# A nanobody against an EthD domain, one substitution at a time

The surface this nanobody covers is a helical stretch and an adjoining loop on an EthD domain-containing protein from Eurotiomycetes. It mixes prolines and other nonpolar side chains with polar groups available for hydrogen bonds. All structures and binding outcomes here are computed predictions, not laboratory measurements.

Target sequence: MVYRAVVMYPNEPDTTFDEAYYKEHHMALVEQIWGKYGIKGWSIQKYTNAMDGSPSKYLIACTLEWESAESLQNAVKDPETPKIFEDIPKFTNKQPITLAGDSI

Starting nanobody: QVQLVESGGGLVQAGGSLRLSCAASGSLSNILATGWYRQAPGKQRELVAAIFWFGGTVYADSVKGRFTISRGNAKNTVYLQMNSLSVEDTAVYYCAAKTFAKPGNVSKPEAYSYWGQGTQVTVSS

Modelled complex:
Amino acid sequence: MVYRAVVMYPNEPDTTFDEAYYKEHHMALVEQIWGKYGIKGWSIQKYTNAMDGSPSKYLIACTLEWESAESLQNAVKDPETPKIFEDIPKFTNKQPITLAGDSI
Amino acid sequence: QVQLVESGGGLVQAGGSLRLSCAASGSLSNILATGWYRQAPGKQRELVAAIFWFGGTVYADSVKGRFTISRGNAKNTVYLQMNSLSVEDTAVYYCAAKTFAKPGNVSKPEAYSYWGQGTQVTVSS
């Protein structure tokens, strides 16, 4: 069974987002700190428009796949985890939306 | 702009408890973390606890197990529950807000963009 977390970054007029840093540095930090907790994989999607042609409400989404909800809970509790969250201002100026849930 | 107002300080006996509140107003949508700092006379301002926007927390070693940081239901108020107080906890306690626009570690005061005026906590023996 796979437990998925989705991290979505808002697409607002003043949003800044450094895609290269995110992919190369931030995700490496995530793997370094959380990799031991049962991450099964992750993918990053960029959105510019909604299907109706209007600007997308979210610019970037990252989906992380975990072995279980407990795997994610243990990862978040790691003493090094604050480093992951403190790194966010290095690539974006917007608060992400985070959701997590089971496959159905 | 964010304004922070602390309340709940006062005089308390050693072994007692106190609950501090930090009420935030203004543009709150870009807050990465809210922290409680303290400064005793003649000492540097130090992190006590911080709470991230998603609810994760960090604590100074000196307060782990005794203090709890939490966010109110309305999300514009952050609390610091202080239990088992000792005279070494006597200080001015400051609420501070760190935004997503400014990098830095939550344990570094210079990473925070907004500060309250502080509330005095005095623990008598």
């Amino acid at each position: 069974m796979v437990y998925r977390a989705v991290v979505m970054y808002p697409n607002e007029p003043d949003t800044t987002f450094d895609e290269a840093y995110y992919k190369e540095h931030h995700m490496a930090l995530v793997e370094q700190i959380w990799g031991k907790y049962g991450i099964k994989g992750w993918s990053i999607q960029k959105y510019t428009n909604a299907m109706d042609g209007s600007p997308s409400k979210y610019l970037i989404a990252c989906t992380l796949e975990w072995e279980s909800a407990e795997s994610l809970q243990n990862a978040v509790k790691d003493p090094e985890t604050p480093k992951i969250f403190e790194d966010i201002p290095k690539f974006t100026n917007k608060q992400p939306i985070t959701l997590a849930g089971d496959s159905i | 702009q964010v304004q922070l107002v602390e309340s709940g300080g006062g005089l308390v006996q050693a072994g007692g408890s106190l609950r501090l509140s930090c009420a935030a107003s203004g543009s709150l949508s870009n807050i990465l973390a809210t922290g409680w700092y303290r400064q005793a006379p003649g000492k540097q301002r130090e992190l006590v606890a911080a709470i991230f926007w998603f609810g994760g927390t960090v604590y100074a070693d000196s307060v782990k197990g005794r203090f709890t940081i939490s966010r109110g239901n309305a999300k514009n108020t952050v609390y610091l529950q202080m239990n088992s107080l000792s005279v070494e906890d006597t200080a001015v306690y400051y609420c501070a807000a760190k935004t997503f626009a400014k990098p830095g570690n939550v344990s570094k005061p210079e990473a925070y963009s907004y500060w309250g005026q502080g509330t005095q906590v005095t623990v008598s023996s």

Numbering runs sequentially along each chain, without an antibody scheme. At the start, the binder's CDR1 loop meets target P89, N93 and Q95, CDR2 lies across target P82, F85, I88, Q95 and P96, and CDR3 reaches from target E86 to P96. Each step modifies the best design so far, the incumbent, and is judged against it.

## 1. F100H

F100H, in CDR3, is predicted to impair binding. The phenylalanine rests against target I88 and the loop from N93 to P96, but with histidine the nanobody cannot be placed reliably. A smaller, more polar ring probably covers this surface less well.

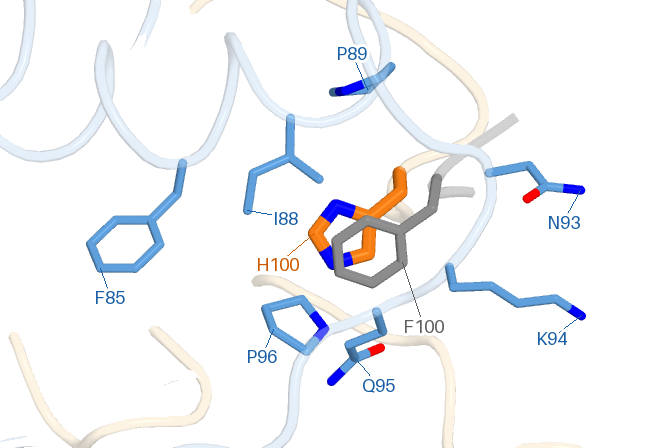
F100H, with the old side chain in gray, the new one in orange, and target residues including I88 and N93 to P96 in blue. These views use one predicted model apiece and draw its polar contacts as dashes; the text counts only contacts that most of the models share.

## 2. K102W

Also in CDR3, K102W is predicted to impair binding. The lysine only grazes target P89, and the tryptophan variant gives no dependable complex. So slight a contact does not explain the loss.

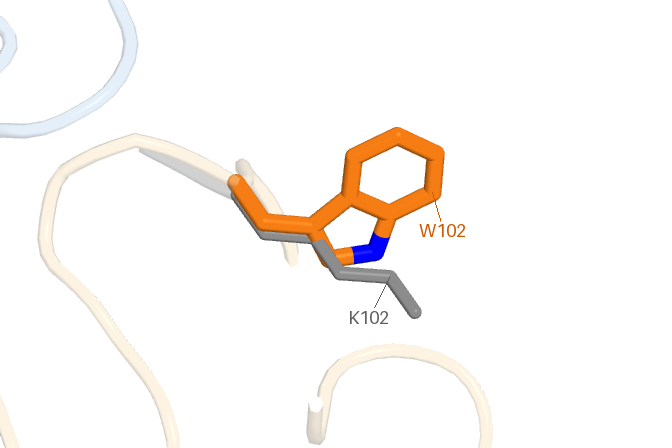
K102W, with no target residue near enough to draw.

## 3. W53Q

The CDR2 substitution W53Q is predicted to impair binding. Tryptophan lies against target F85, I88, Q95 and P96 and hydrogen-bonds to the P96 backbone. With glutamine, the binding geometry becomes uncertain. Glutamine can also donate a hydrogen bond, which suggests that the missing feature is the broad ring.

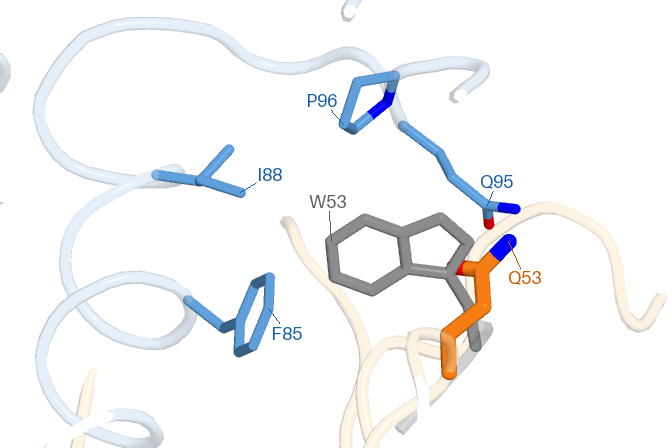
W53Q beside target F85, I88, Q95 and P96.

## 4. G104R

Adding a side chain to CDR3 through G104R is predicted to impair binding. Glycine brushes target E86, and although arginine could in principle pair with that acid, no convincing complex emerges. The loop may need glycine's small size or backbone freedom.

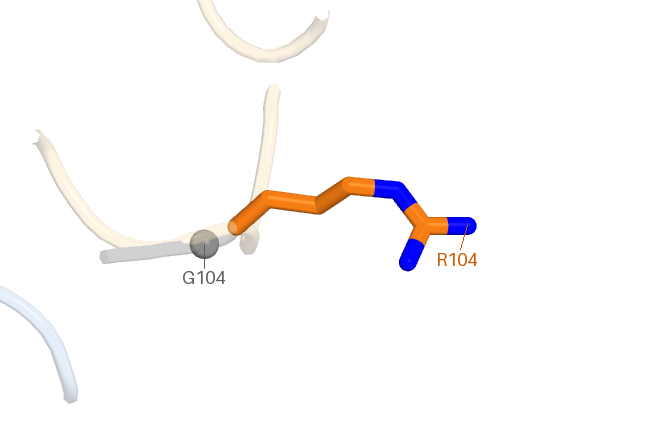
G104R, with no target residue within drawing range.

## 5. W53V

Back in CDR2, W53V is predicted to impair binding. The variant has no trustworthy placement. Valine is nonpolar, but it lacks a side-chain donor and is probably too short to bridge target F85 and P96 as tryptophan does.

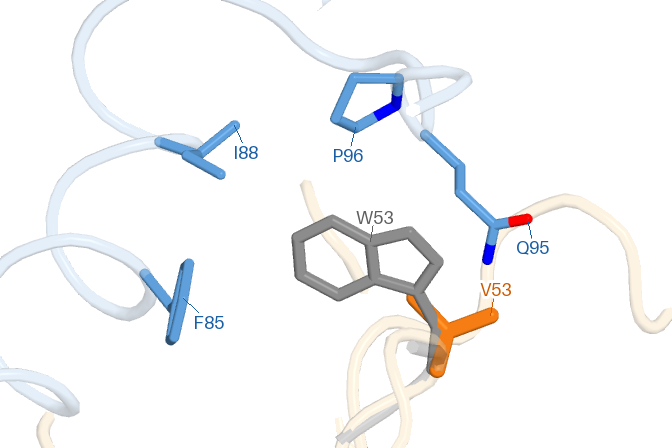
W53V laid onto the earlier design's pose, with target F85, I88, Q95 and P96.

## 6. F52L

At the neighboring position, F52L is predicted to impair binding. Phenylalanine sits against target P82 and F85, whereas leucine leaves the complex poorly defined. A flat aromatic face plausibly fits these proline and phenyl rings better than a branched chain does.

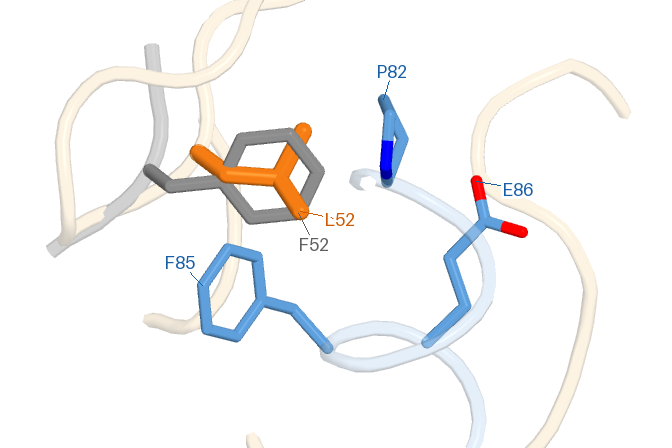
F52L near target P82, F85 and E86.

## 7. G104F

G104F puts a ring into CDR3 and is predicted to impair binding. Glycine's marginal contact with target E86 gives way to an unreliable model. Since a charged and a nonpolar replacement both fare worse, bulk or lost flexibility is a likelier cause than polarity.

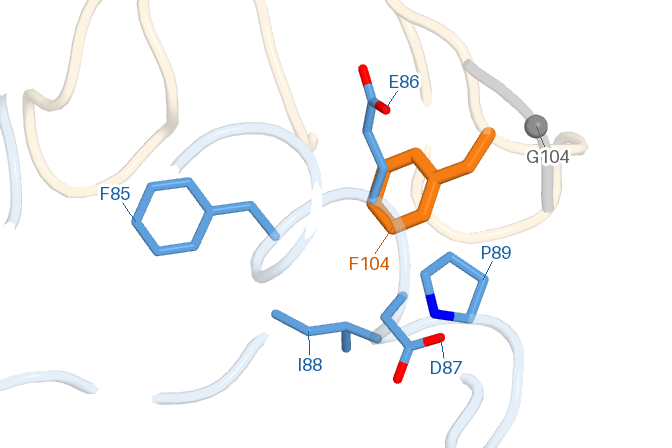
G104F alongside target residues F85 to P89.

## 8. K98M

Near the start of CDR3, K98M is predicted to impair binding. Lysine hardly reaches target P89, and the methionine variant has no clear docking arrangement. The charge may help organize the binder's loop, but the target contacts leave the cause open.

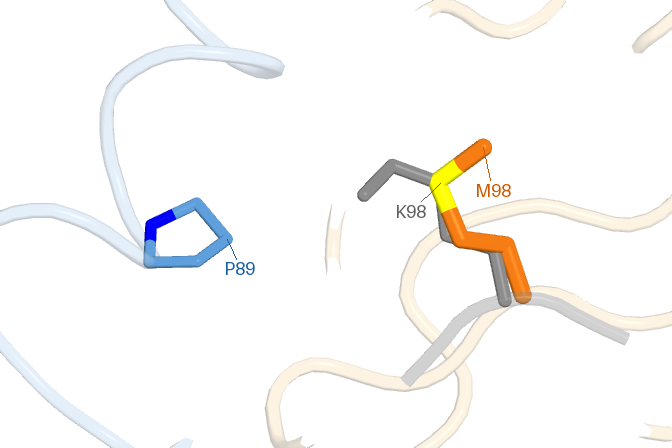
K98M with target P89.

## 9. F100I

F100I is predicted to impair binding. Where phenylalanine spans target I88 and the adjacent loop, isoleucine yields no credible arrangement. Hydrophobicity alone appears insufficient at this CDR3 position.

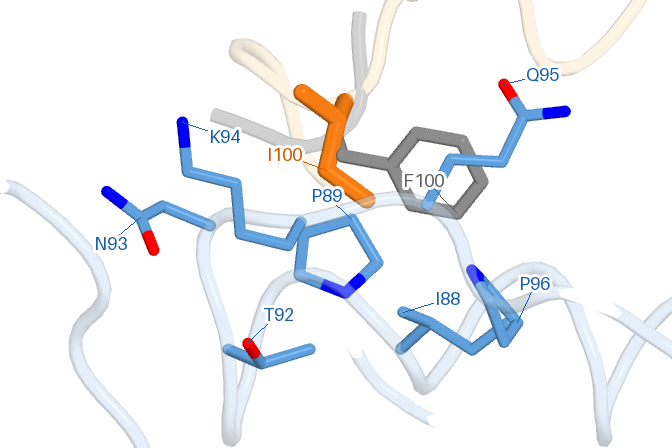
F100I among target I88, P89 and T92 to P96.

## 10. P103A

P103A, in CDR3, is predicted to leave binding essentially unchanged. Proline rests on target P89, while alanine only skims P89 and K90. That packing therefore seems to contribute little. The incumbent keeps its proline.

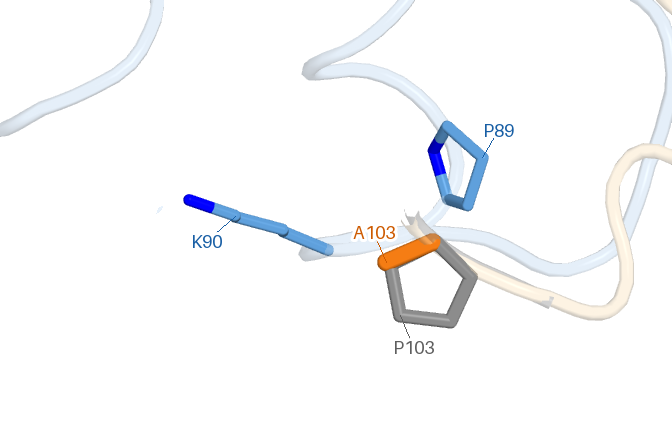
P103A next to target P89 and K90.

## 11. F100V

Shrinking the CDR3 phenylalanine with F100V is predicted to impair binding. No reliable complex replaces the one in which the ring covers target I88 and N93 to P96. Histidine, isoleucine and valine all fall short, pointing to a need for a large, flat, nonpolar side chain. The starting design remains the incumbent.

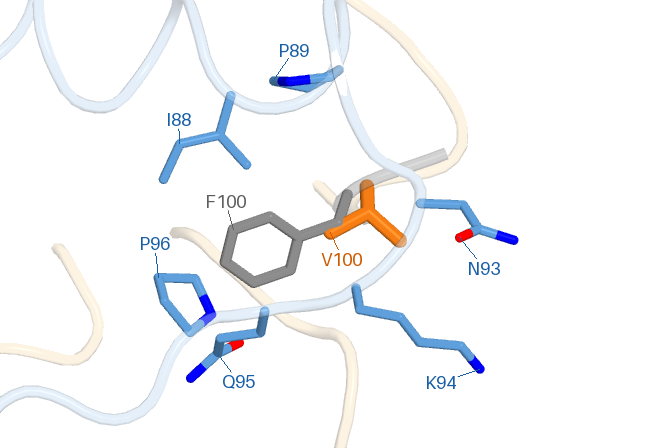
F100V with target I88, P89 and N93 to P96.

## 12. G56Y

G56Y, in CDR2, is predicted to improve binding greatly. Glycine makes no consistent target contact, but tyrosine lies against target V76, K77, T81 and P82 and hydrogen-bonds to the D78 backbone.

Elsewhere, binder V58 loses its packing against target P82, and binder N105 loses its hydrogen bond to target E86. The newly covered surface apparently outweighs these losses, with tyrosine offering both a ring for packing and a hydroxyl suited to exposed backbone. This variant becomes the incumbent.

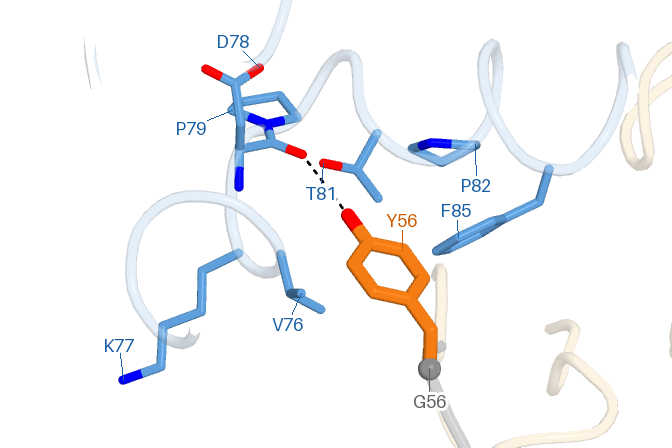
G56Y with target V76 to P79, T81, P82 and F85.

## 13. T99N

In CDR3, T99N is predicted to impair binding severely. Threonine has only a glancing contact with target P89, yet asparagine leaves the nanobody without a secure placement. Direct contacts cannot account for so large an effect, so threonine may support the loop that presents binder F100.

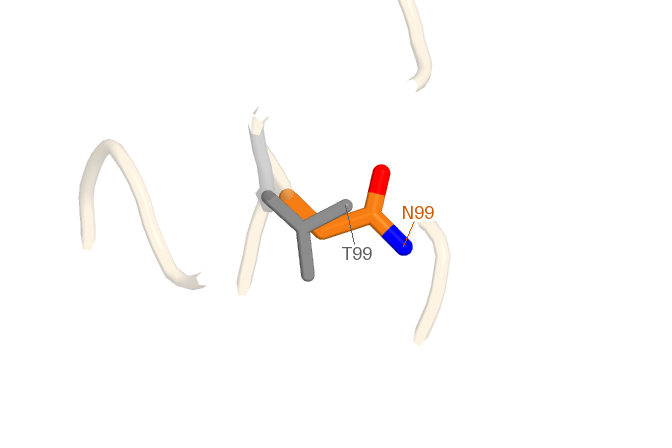
T99N, with no target residue close enough to show.

## 14. I31L

The CDR1 substitution I31L is predicted to improve binding. Both residues hydrogen-bond to target Q95 through their own backbone, but neighboring binder N30 now gains a hydrogen bond to the Q95 backbone. Moving the side-chain branch outward may let CDR1 settle more favorably against the target loop. I31L joins G56Y in the incumbent.

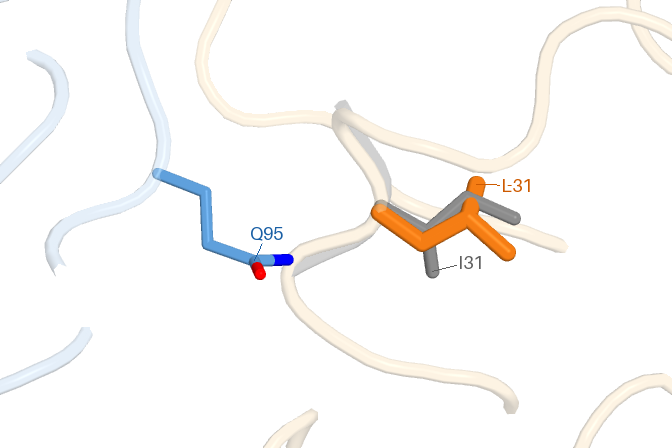
I31L beside target Q95.

## 15. Y56E

Y56E brings an acid into CDR2 and is predicted to impair binding. In the incumbent, tyrosine contacts target V76, T81 and P82 and bonds to the D78 backbone. Glutamate touches target V76 and F85 and lacks that bond, while binder V58 returns to target P82. A flexible, charged chain seems a poor match for the surface the ring covers, and tyrosine stays.

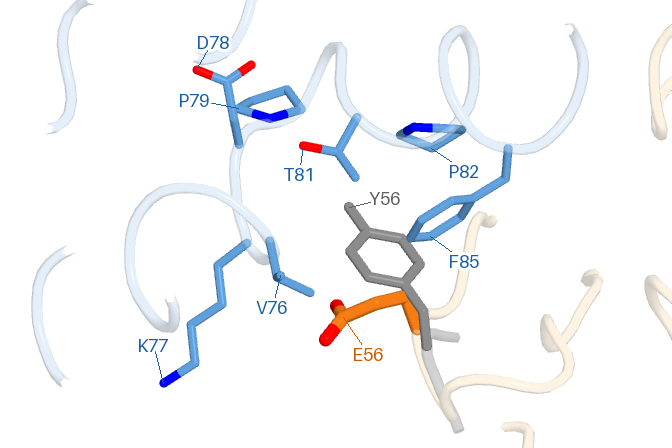
Y56E with target V76 to P79, T81, P82 and F85.

## 16. F54V

F54V, in CDR2, is predicted to improve binding. Both side chains lean on target F85, so the contacts do not explain the gain. Valine may simply fit more easily among the surrounding aromatic residues. The substitution is carried forward.

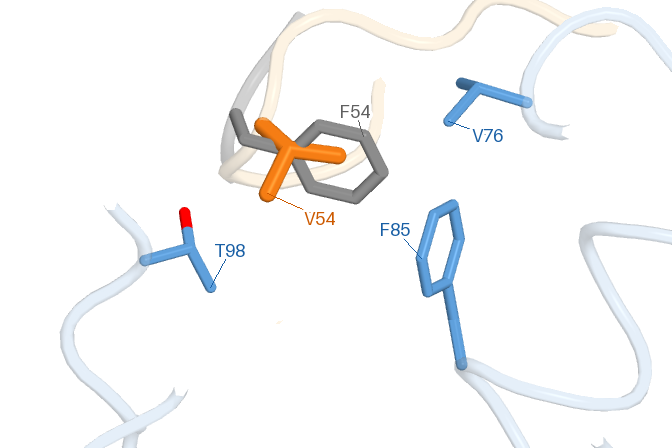
F54V near target V76, F85 and T98.

## 17. T99I

The CDR3 substitution T99I is predicted to impair binding. Threonine's faint contact with target P89 disappears. In CDR1, N30 loses its hydrogen bonds to the backbone of target N93 and Q95, although the backbone of binder S29 gains one to Q95. Isoleucine keeps threonine's branching and asparagine keeps its polarity, yet neither suffices, suggesting that both features help position the loops. Threonine is retained.

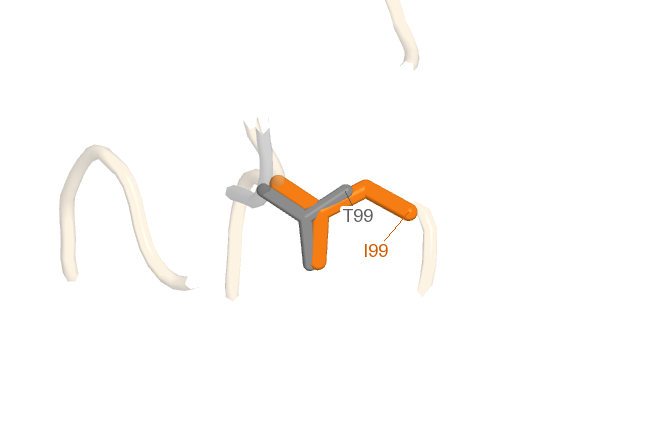
T99I, with no target residue near enough to appear.

## The resulting design

The best design overall carries I31L/F54V/G56Y. It is predicted to bind far better than the start, and its interface is modelled with confidence.

Final nanobody: QVQLVESGGGLVQAGGSLRLSCAASGSLSNLLATGWYRQAPGKQRELVAAIFWVGYTVYADSVKGRFTISRGNAKNTVYLQMNSLSVEDTAVYYCAAKTFAKPGNVSKPEAYSYWGQGTQVTVSS

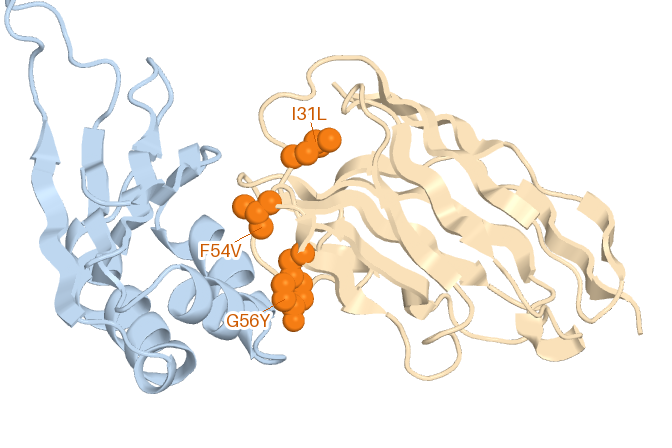
The whole final complex, with the target in pale blue, the binder in pale orange and the I31L/F54V/G56Y side chains as orange spheres.

## What this target wants from a binder

The predictions favor aromatic side chains at particular binder positions. F52 covers target P82 and F85, W53 bridges from F85 to P96, and F100 lies over I88 and the following loop. Binder Y56 extends the interface toward target V76 and bonds to the D78 backbone. Rings are not favored everywhere, however, since compact valine outranks phenylalanine at binder position 54.

Hydrogen bonds flank this packing. Binder N30 and L31 engage the target loop at N93 and Q95, with leucine preferred to isoleucine, while the backbone of binder V106 engages target E86.

The predictions argue against smaller or more polar replacements at binder positions 52, 53, 56 and 100, and against bulky residues at G104. They also favor keeping binder K98, T99 and K102 despite their minimal target contact, whereas P103 tolerates alanine. How much target a residue touches is an incomplete guide to whether it can be replaced.